The surface covered by this nanobody lay on a putative ATP-dependent zinc protease domain-containing protein from a Candidatus Woesearchaeota archaeon. It combined a stretch of β-strand, the end of a helix and a loop near the N-terminus, and it was rich in lysines. Every structure and every effect on binding described here came from computation, and none was measured.

Target sequence: MPSKLNVKKRDVIGIEMPVTIHGLKESKKVKAKIDTGASLSSIDMKLASEVGLSLGNKTKLVKQAHGNTLRPTARVKLTINGETMKTEFTLADRRHLKYKVLIGLNVLKKGGFLIDPLKK

Starting nanobody: DVQLVESGGGLVQAGGSLRVSCAASGRTSSLLAMGWFRQAPGKEREFVAAIKLSSGSTYYADSVKGRFTISRDSAKNTVYLQMNSLKPEDTAVYYCAASETFTRALVGDTEEYDYWGQGTQVTVSS

The predicted pose of the binder on its target:
């Protein structure tokens, strides 16, 4: 019988991470906030336009403390922690926020990441 | 687009060895991973091995670890699967797969692969 202890180290990331967003026009590297309270990741509409993301026709209900909103979505190719994935992001107006990209559970689960609040 | 063509399948006696190859052509510069899956009749397609093209890191299903080796010839855009100590349960159609993404946690998930070959039959007789 092989050992039941398969110690596969999951990659550790911080509460902020450099992320590269890959679009049809270009790729842009930004600092993203890691948000375990969000089921889907989110990207600023202006940034999405600048990199040339393909907008889907779908919307997603986003549940928030002050109410629910419908947001358009796009499938986004991104690189985070040396791994490149495609997954669904909601589009939001984040022009005046510090973070143009918010990384939610969908990306965190695909990457299998652990989060260390002390990691820079 | 990318096209994948497998070759090298055949009939081999249990305990024997076989090497299958996968040649990638077309827009191959966008690829980040290549790998092998297999499917026996009536069963789901299952992961065999993969290689991350940027680093050469390799990944194996537990059932083939130590017996199979994935490798590449980057000059020829070709990936190989060397299969040693073959068993009758290794009998399957072997499919080459390639992806413009790579996540280690999902390396064995068929949904993570964008391109697929036609498959090559490997039959292991007792």
């Amino acid at each position: 019988m092989p050992s039941k202890l398969n110690v596969k180290k999951r990659d550790v990331i911080g509460i902020e991470m450099p992320v590269t967003i890959h679009g049809l026009k270009e790729s842009k590297k930004v600092k993203a906030k890691i948000d375990t309270g969000a089921s889907l990741s989110s990207i600023d509409m202006k940034l999405a336009s600048e990199v040339g993301l393909s907008l889907g026709n779908k919307t997603k209900l986003v549940k928030q403390a002050h109410g629910n909103t419908l947001r358009p979505t796009a499938r986004v190719k991104l690189t985070i922690n040396g791994e490149t994935m495609k997954t669904e992001f909601t589009l939001a107006d984040r022009r005046h926020l510090k973070y143009k990209v918010l990384i939610g559970l969908n990306v965190l689960k695909k990457g299998g990441f652990l989060i260390d609040p002390l990691k820079k | 687009d990318v096209q994948l063509v497998e070759s090298g399948g055949g009939l081999v006696q249990a305990g024997g060895s076989l090497r299958v190859s996968c040649a990638a052509s077309g827009r191959t510069s966008s690829l980040l991973a290549m790998g092998w899956f297999r499917q026996a009749p009536g069963k789901e397609r299952e992961f065999v091995a993969a290689i991350k093209l940027s680093s050469g890191s390799t990944y194996y299903a537990d059932s083939v670890k130590g017996r199979f080796t994935i490798s590449r010839d980057s000059a020829k855009n070709t990936v190989y699967l060397q299969m040693n100590s073959l068993k009758p349960e290794d009998t399957a159609v072997y499919y080459c797969a390639a992806s413009e993404t790579f996540t280690r946690a999902l390396v064995g998930d068929t949904e993570e692969y964008d391109y697929w070959g036609q498959g090559t039959q490997v039959t292991v007789s007792s």

Residues are numbered sequentially along each chain, without an antibody numbering scheme. At the start, the binder's CDR3 ran along the target strand from Glu83 to Lys86. Its Thr101 and Thr103 rested against that strand, while Phe102 made a main-chain hydrogen bond with the backbone of target Thr84. Binder Glu100, Arg104 and Glu112 formed salt bridges with target Lys86, Asp11 and Lys110, respectively. Each variant was built on the best design so far, called the baseline, and compared with it.

The first variant, T103R/D114Y in CDR3, was far less likely to bind, by the model. Binder Thr103 had rested on target Glu83 and Met85, whereas Asp114 had only grazed target Lys86. The variant could not be placed reliably, so its contacts were unknown. A long, positive arginine may have fitted poorly against the strand, and losing the aspartate removed a negative charge near a lysine, but the effects could not be separated.

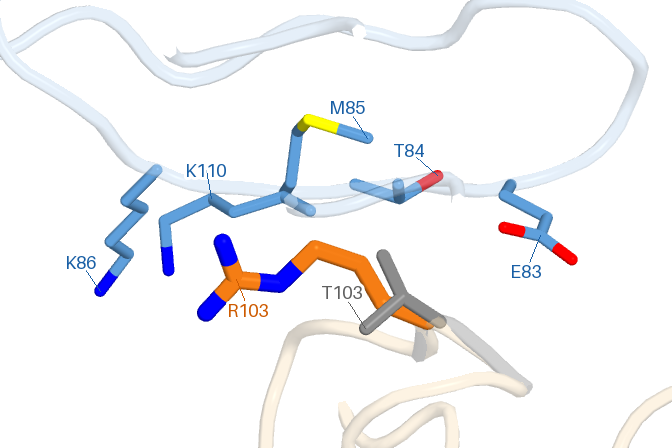
T103R overlaid on the earlier design's pose, with the old side chain gray, the new one orange, and target residues including Glu83 and Met85 blue. Each close-up shows one of several predicted models, with close polar atoms joined by dashes; the description keeps to bonds found in a majority of the models.

T101V/L106D, also in CDR3, made predicted binding much less likely. Binder Thr101 had lain against target Thr84, Met85 and Lys86, and Leu106 against target Lys110. No dependable complex emerged after the swaps. Valine keeps threonine's shape but lacks its hydroxyl, while aspartate offers charge in place of the nonpolar surface that can cover a lysine's hydrocarbon stem. Either loss could have mattered.

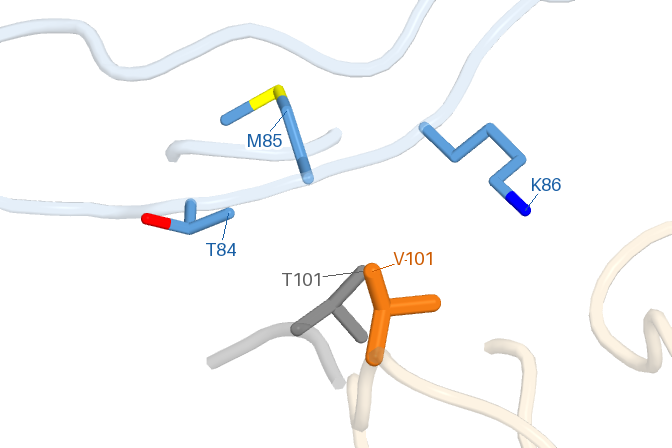
T101V beside target Thr84, Met85 and Lys86.

With T103E alone, the model rated binding far less likely. The threonine's packing on target Glu83 and Met85 gave way to an uncertain arrangement. Repulsion from Glu83 was possible, but the earlier variant carrying arginine had also fared badly, so side-chain length offered an explanation that covered both.

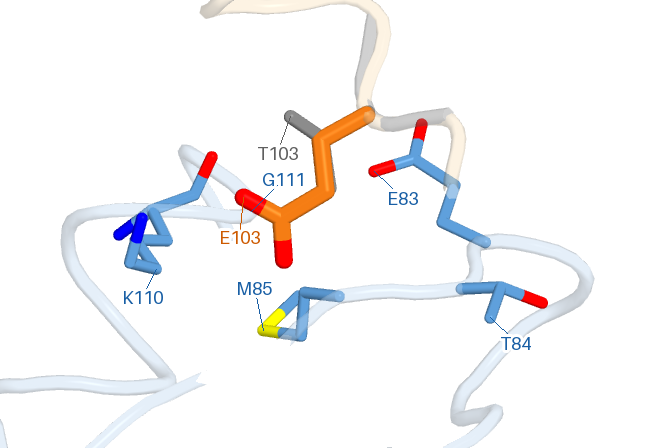
T103E superimposed on the earlier pose, near target Glu83, Met85 and Lys110.

The CDR3 swap A105L was more likely to bind, by the model, and became the baseline. Alanine had only brushed target Lys8 and the stretch from Lys110 to Gly112, whereas leucine packed against target Val7 and Gly112. The larger nonpolar side chain probably filled space that a methyl group could not reach. The gain came even though binder Thr103 lost its packing on target Glu83 and Met85.

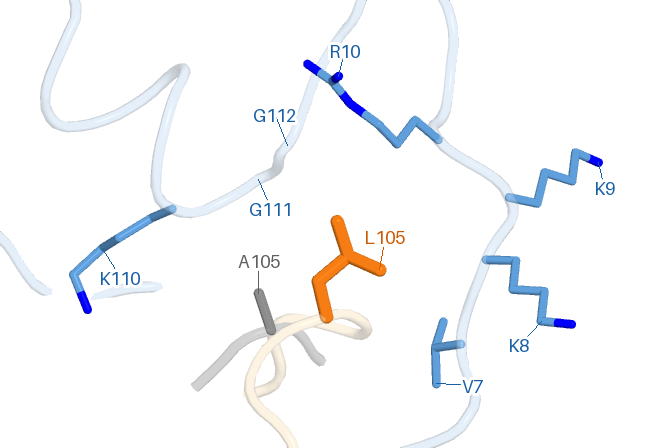
A105L among target residues Val7 to Arg10 and Lys110 to Gly112.

E100D in CDR3 left the nanobody far less likely to bind in the prediction. In this baseline, the backbone of binder Glu100 hydrogen-bonded to target Lys77, but with aspartate no trustworthy pose was found. A backbone bond alone did not explain such sensitivity. Aspartate keeps the charge but is one methylene shorter, so it may have reached target Lys77 and Lys86 less easily.

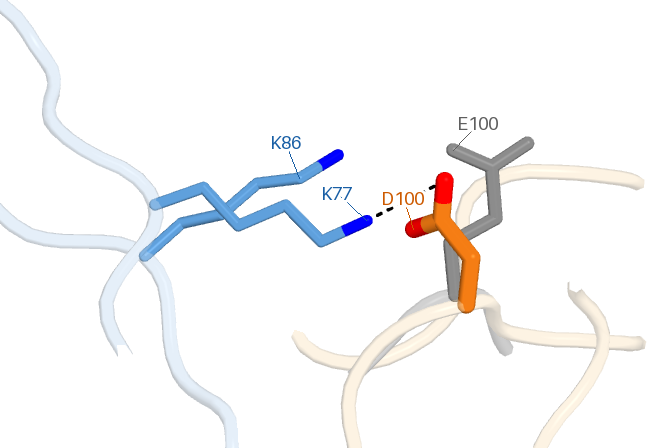
E100D with target Lys77 and Lys86.

Y59H/G108S paired a CDR2 swap with one in CDR3, and the modelled likelihood of binding fell sharply. Binder Tyr59 had made only glancing contact with target Val7, as had Gly108 with target Leu5, and the variant's position was unresolved. Such light contacts did not account for the result. Glycine permits backbone angles that serine disfavors, so a change in loop shape was one possibility.

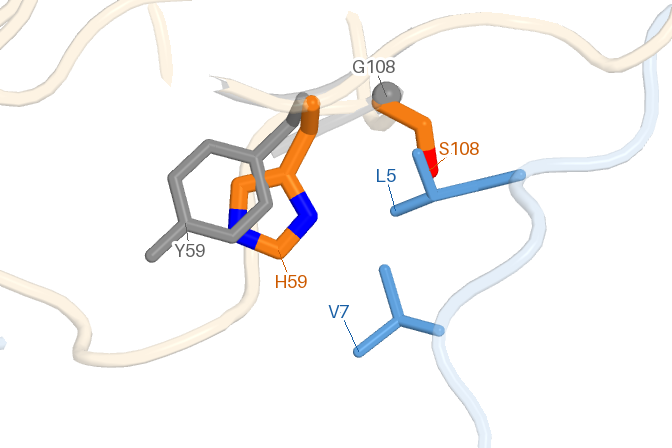
G108S and Y59H laid onto the earlier pose, beside target Leu5 and Val7.

The model judged T103W much less likely to bind. Binder Thr103 now only skimmed target Glu83 to Met85, Lys110 and Gly111, yet replacing it with tryptophan left no credible complex. Positive, negative and aromatic replacements had all appeared in poor variants, and all were larger than threonine. This suggested limited room: a lightly touching residue does not necessarily have space to grow.

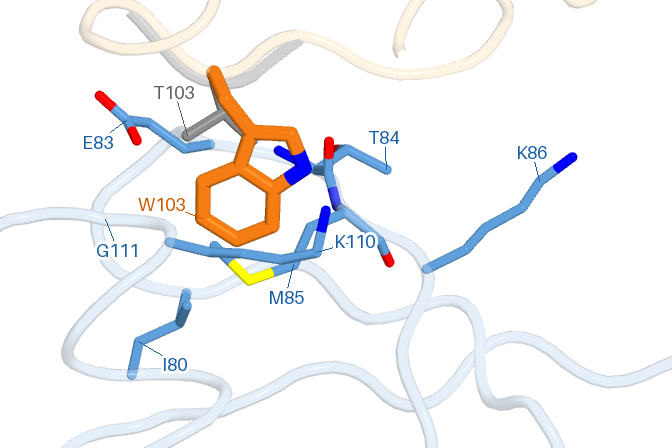
T103W on the earlier pose, with target Ile80, Glu83 to Lys86, Lys110 and Gly111.

F102L, one position earlier in CDR3, was predicted to be far less likely to bind. Binder Phe102 had paired its backbone with that of target Thr84. Leucine could in principle make the same bond, yet the variant had no reliable placement, so the contact did not explain the loss. The aromatic ring may have helped hold CDR3 in shape.

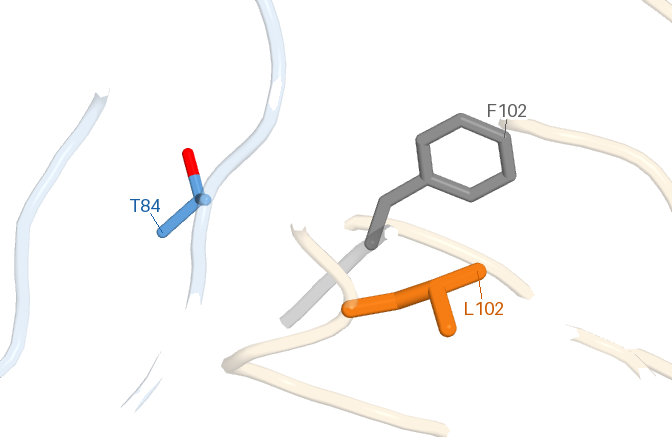
F102L overlaid on the earlier pose, next to target Thr84.

For the CDR3 pair L105Y/E112A, binding was much less likely by the model. Binder Leu105 had packed against target Val7 and Gly112, and Glu112 had formed a salt bridge with target Lys110. The new side chains could not be located with confidence. Tyrosine may have been too bulky, and alanine could not pair with the lysine, but neither swap was tested alone.

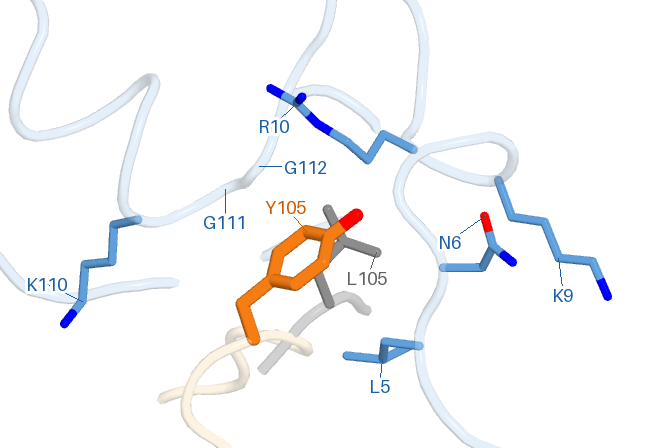
L105Y near target Leu5, Asn6, Lys9, Arg10 and Lys110 to Gly112.

L106Y raised the predicted likelihood of binding and joined A105L in the baseline. Like leucine, the tyrosine lay against target Lys110. An aromatic ring offers a broad face to a lysine while its hydroxyl tolerates solvent, which may have suited this spot. Nearby contacts shifted too: binder Thr103 regained its packing on target Glu83 and Met85, while Arg104 lost its backbone hydrogen bond to target Glu83 and Leu105 its packing on target Gly112.

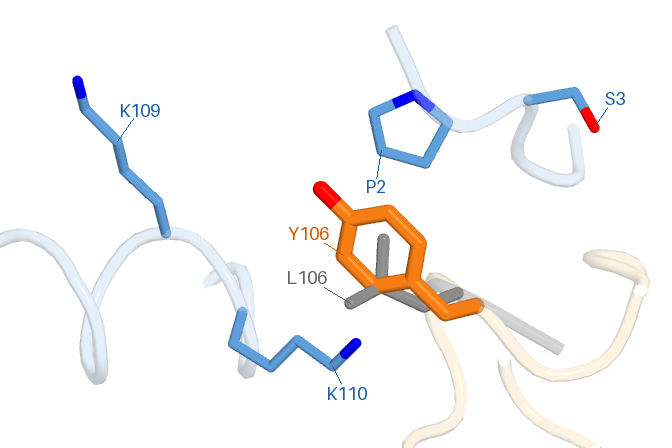
L106Y with target Pro2, Ser3, Lys109 and Lys110.

E100D was then tried on the updated baseline, where the model found it far less likely to bind. Binder Glu100 still had its backbone bond to target Lys77, and aspartate again produced no convincing complex. The same result in both backgrounds supported the inference that glutamate's length mattered, beyond its charge.

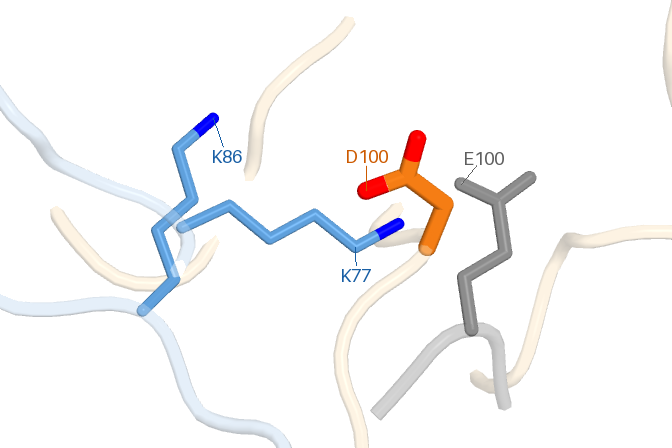
E100D in the later background, beside target Lys77 and Lys86.

After L105P, the computed chance of binding dropped steeply. In this baseline binder Leu105 leaned on target Lys4, while the proline variant could not be placed securely. Proline has less reach, restricts the backbone and lacks an amide hydrogen, so it may have distorted the loop. Among the residues tried here, the flexible, medium-sized leucine seemed to fit best.

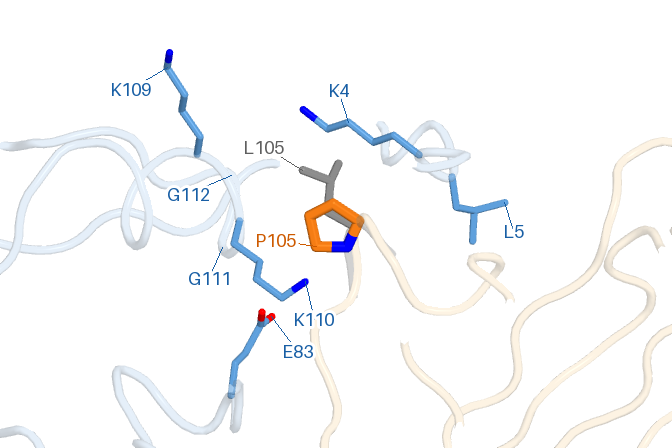
L105P with target Lys4, Leu5, Glu83 and Lys109 to Gly112.

K52T/F102Y, spanning CDR2 and CDR3, was much less likely to bind according to the model. Binder Lys52 had donated a hydrogen bond to the backbone of target Gly82, and Phe102 had paired with target Thr84. The variant's contacts remained undetermined. Threonine was probably too short to replace the lysine, and the added hydroxyl at position 102 may have disturbed a close fit around the ring, but the blame could not be assigned.

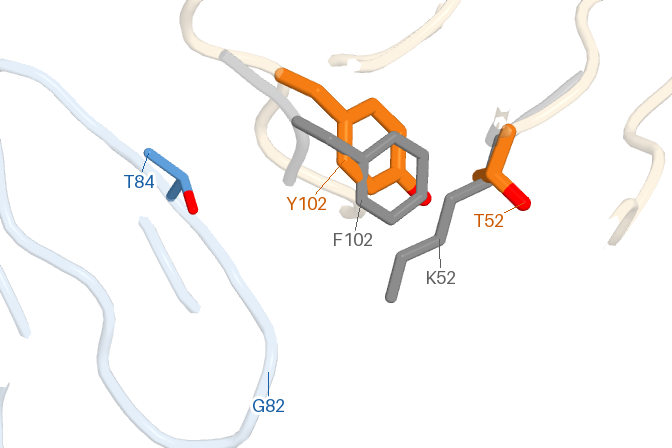
F102Y and K52T superimposed on the earlier pose, with target Gly82 and Thr84.

T101S was less likely to bind, by the model. Threonine had packed against target Thr84, Met85 and Lys86, whereas serine only brushed Thr84 and Met85. Serine retains the hydroxyl but lacks the methyl group, which pointed to that methyl as a source of packing. Binder Glu100 gained a salt bridge with target Lys86 and Leu105 settled on target Val7, but these gains did not compensate.

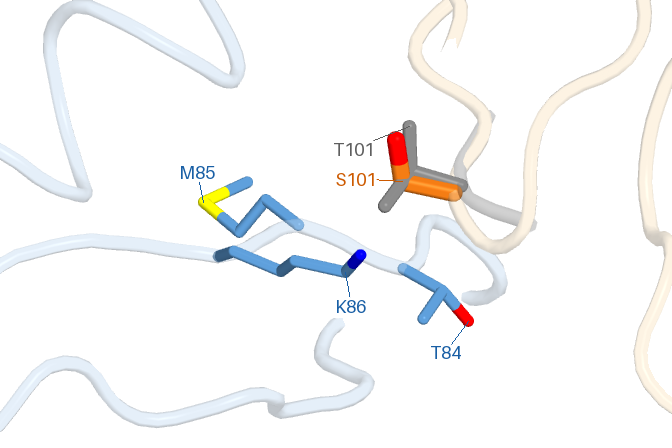
T101S against target Thr84, Met85 and Lys86.

The CDR3 swap R104F greatly lowered the modelled likelihood of binding. Binder Arg104 had hydrogen-bonded to the backbone of target Lys9 and formed a salt bridge with target Asp11. No reliable pose remained with phenylalanine, whose ring has neither a charge nor a hydrogen-bond donor. This polar part of the target apparently called for arginine's chemistry as well as its size.

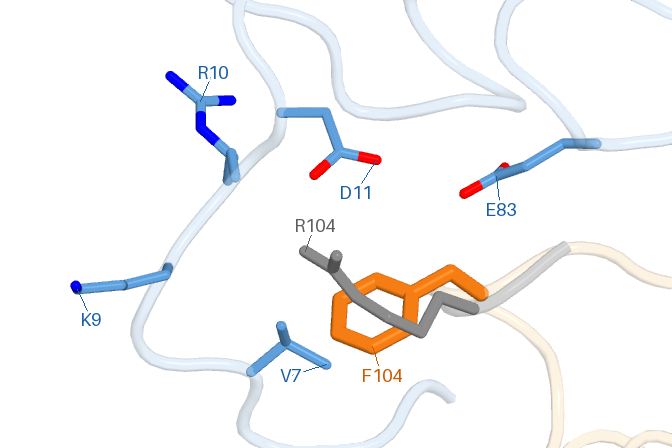
R104F laid onto the earlier pose, near target Lys9, Asp11 and Glu83.

S30I/K52R, in CDR1 and CDR2, made binding more likely in the model, and both swaps entered the baseline. Binder position 30 had no persistent target contact before or after. Arg52 kept the hydrogen bond to the backbone of target Gly82, perhaps with better geometry from its broad guanidinium group. Elsewhere, binder Glu100 gained a salt bridge with target Lys86, and Arg104 recovered its backbone bond to target Glu83. Although only Arg52 touched the target steadily, neither swap could be credited alone.

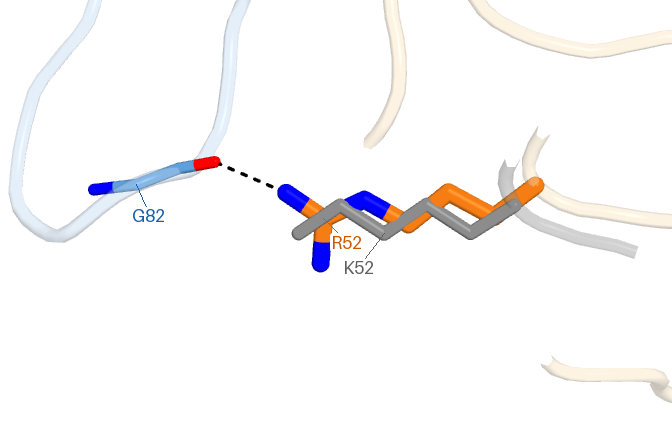
K52R beside target Gly82.

L32F/D114Y, in CDR1 and CDR3, was far less likely to bind, by the model. Binder Leu32 had rested on target Thr84, and Asp114 by now formed a salt bridge with target Lys86. The variant yielded no dependable arrangement. Phenylalanine may have crowded the strand, and tyrosine could not preserve the charge pair. Both variants containing D114Y fared badly, but each carried another swap.

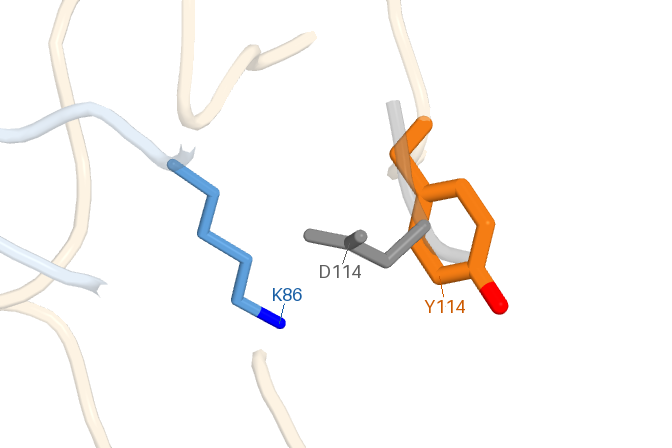
D114Y next to target Lys86.

The best design overall carried S30I/K52R/A105L/L106Y. The model rated it far more likely to bind than the starting nanobody, although its predicted interface was only moderately confident.

Final nanobody: DVQLVESGGGLVQAGGSLRVSCAASGRTSILLAMGWFRQAPGKEREFVAAIRLSSGSTYYADSVKGRFTISRDSAKNTVYLQMNSLKPEDTAVYYCAASETFTRLYVGDTEEYDYWGQGTQVTVSS

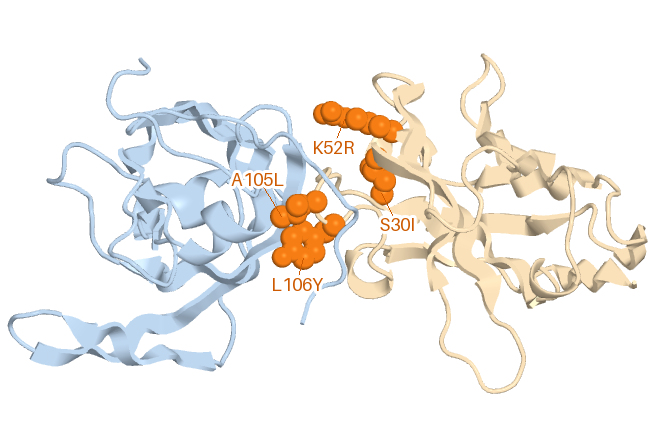
The whole final complex, with the target pale blue, the binder pale orange and the side chains that differ from the start as orange spheres.

The predictions favored a binder whose CDR3 fitted closely along the target strand from Glu83 to Lys86. That meant threonine at binder position 101 for packing, phenylalanine at 102 where the backbones paired, and a compact threonine at 103. On the flank, binder Leu32 covered target Thr84, and a long hydrogen-bond donor at 52 reached the backbone of target Gly82. Leucine at 105 against target Val7 and tyrosine at 106 against target Pro2 and Lys110 were each favored as single swaps. Binder Val107 and framework Phe47 added packing on target Leu5, though neither was varied.

Around this core, the predictions favored complementary charges with enough reach: binder Glu100 for target Lys77 and Lys86, Arg104 for target Asp11 and Glu83, Glu112 for target Lys110, and Asp114 for target Lys86. They argued against shortening binder residues 100 or 101, replacing the ring at 102 with leucine, enlarging 103, making 104 nonpolar or putting proline at 105. Removing the acids at 112 and 114, shortening 52, enlarging 32, placing aspartate at 106 and altering 59 or 108 also looked unfavorable, but that evidence came only from paired swaps.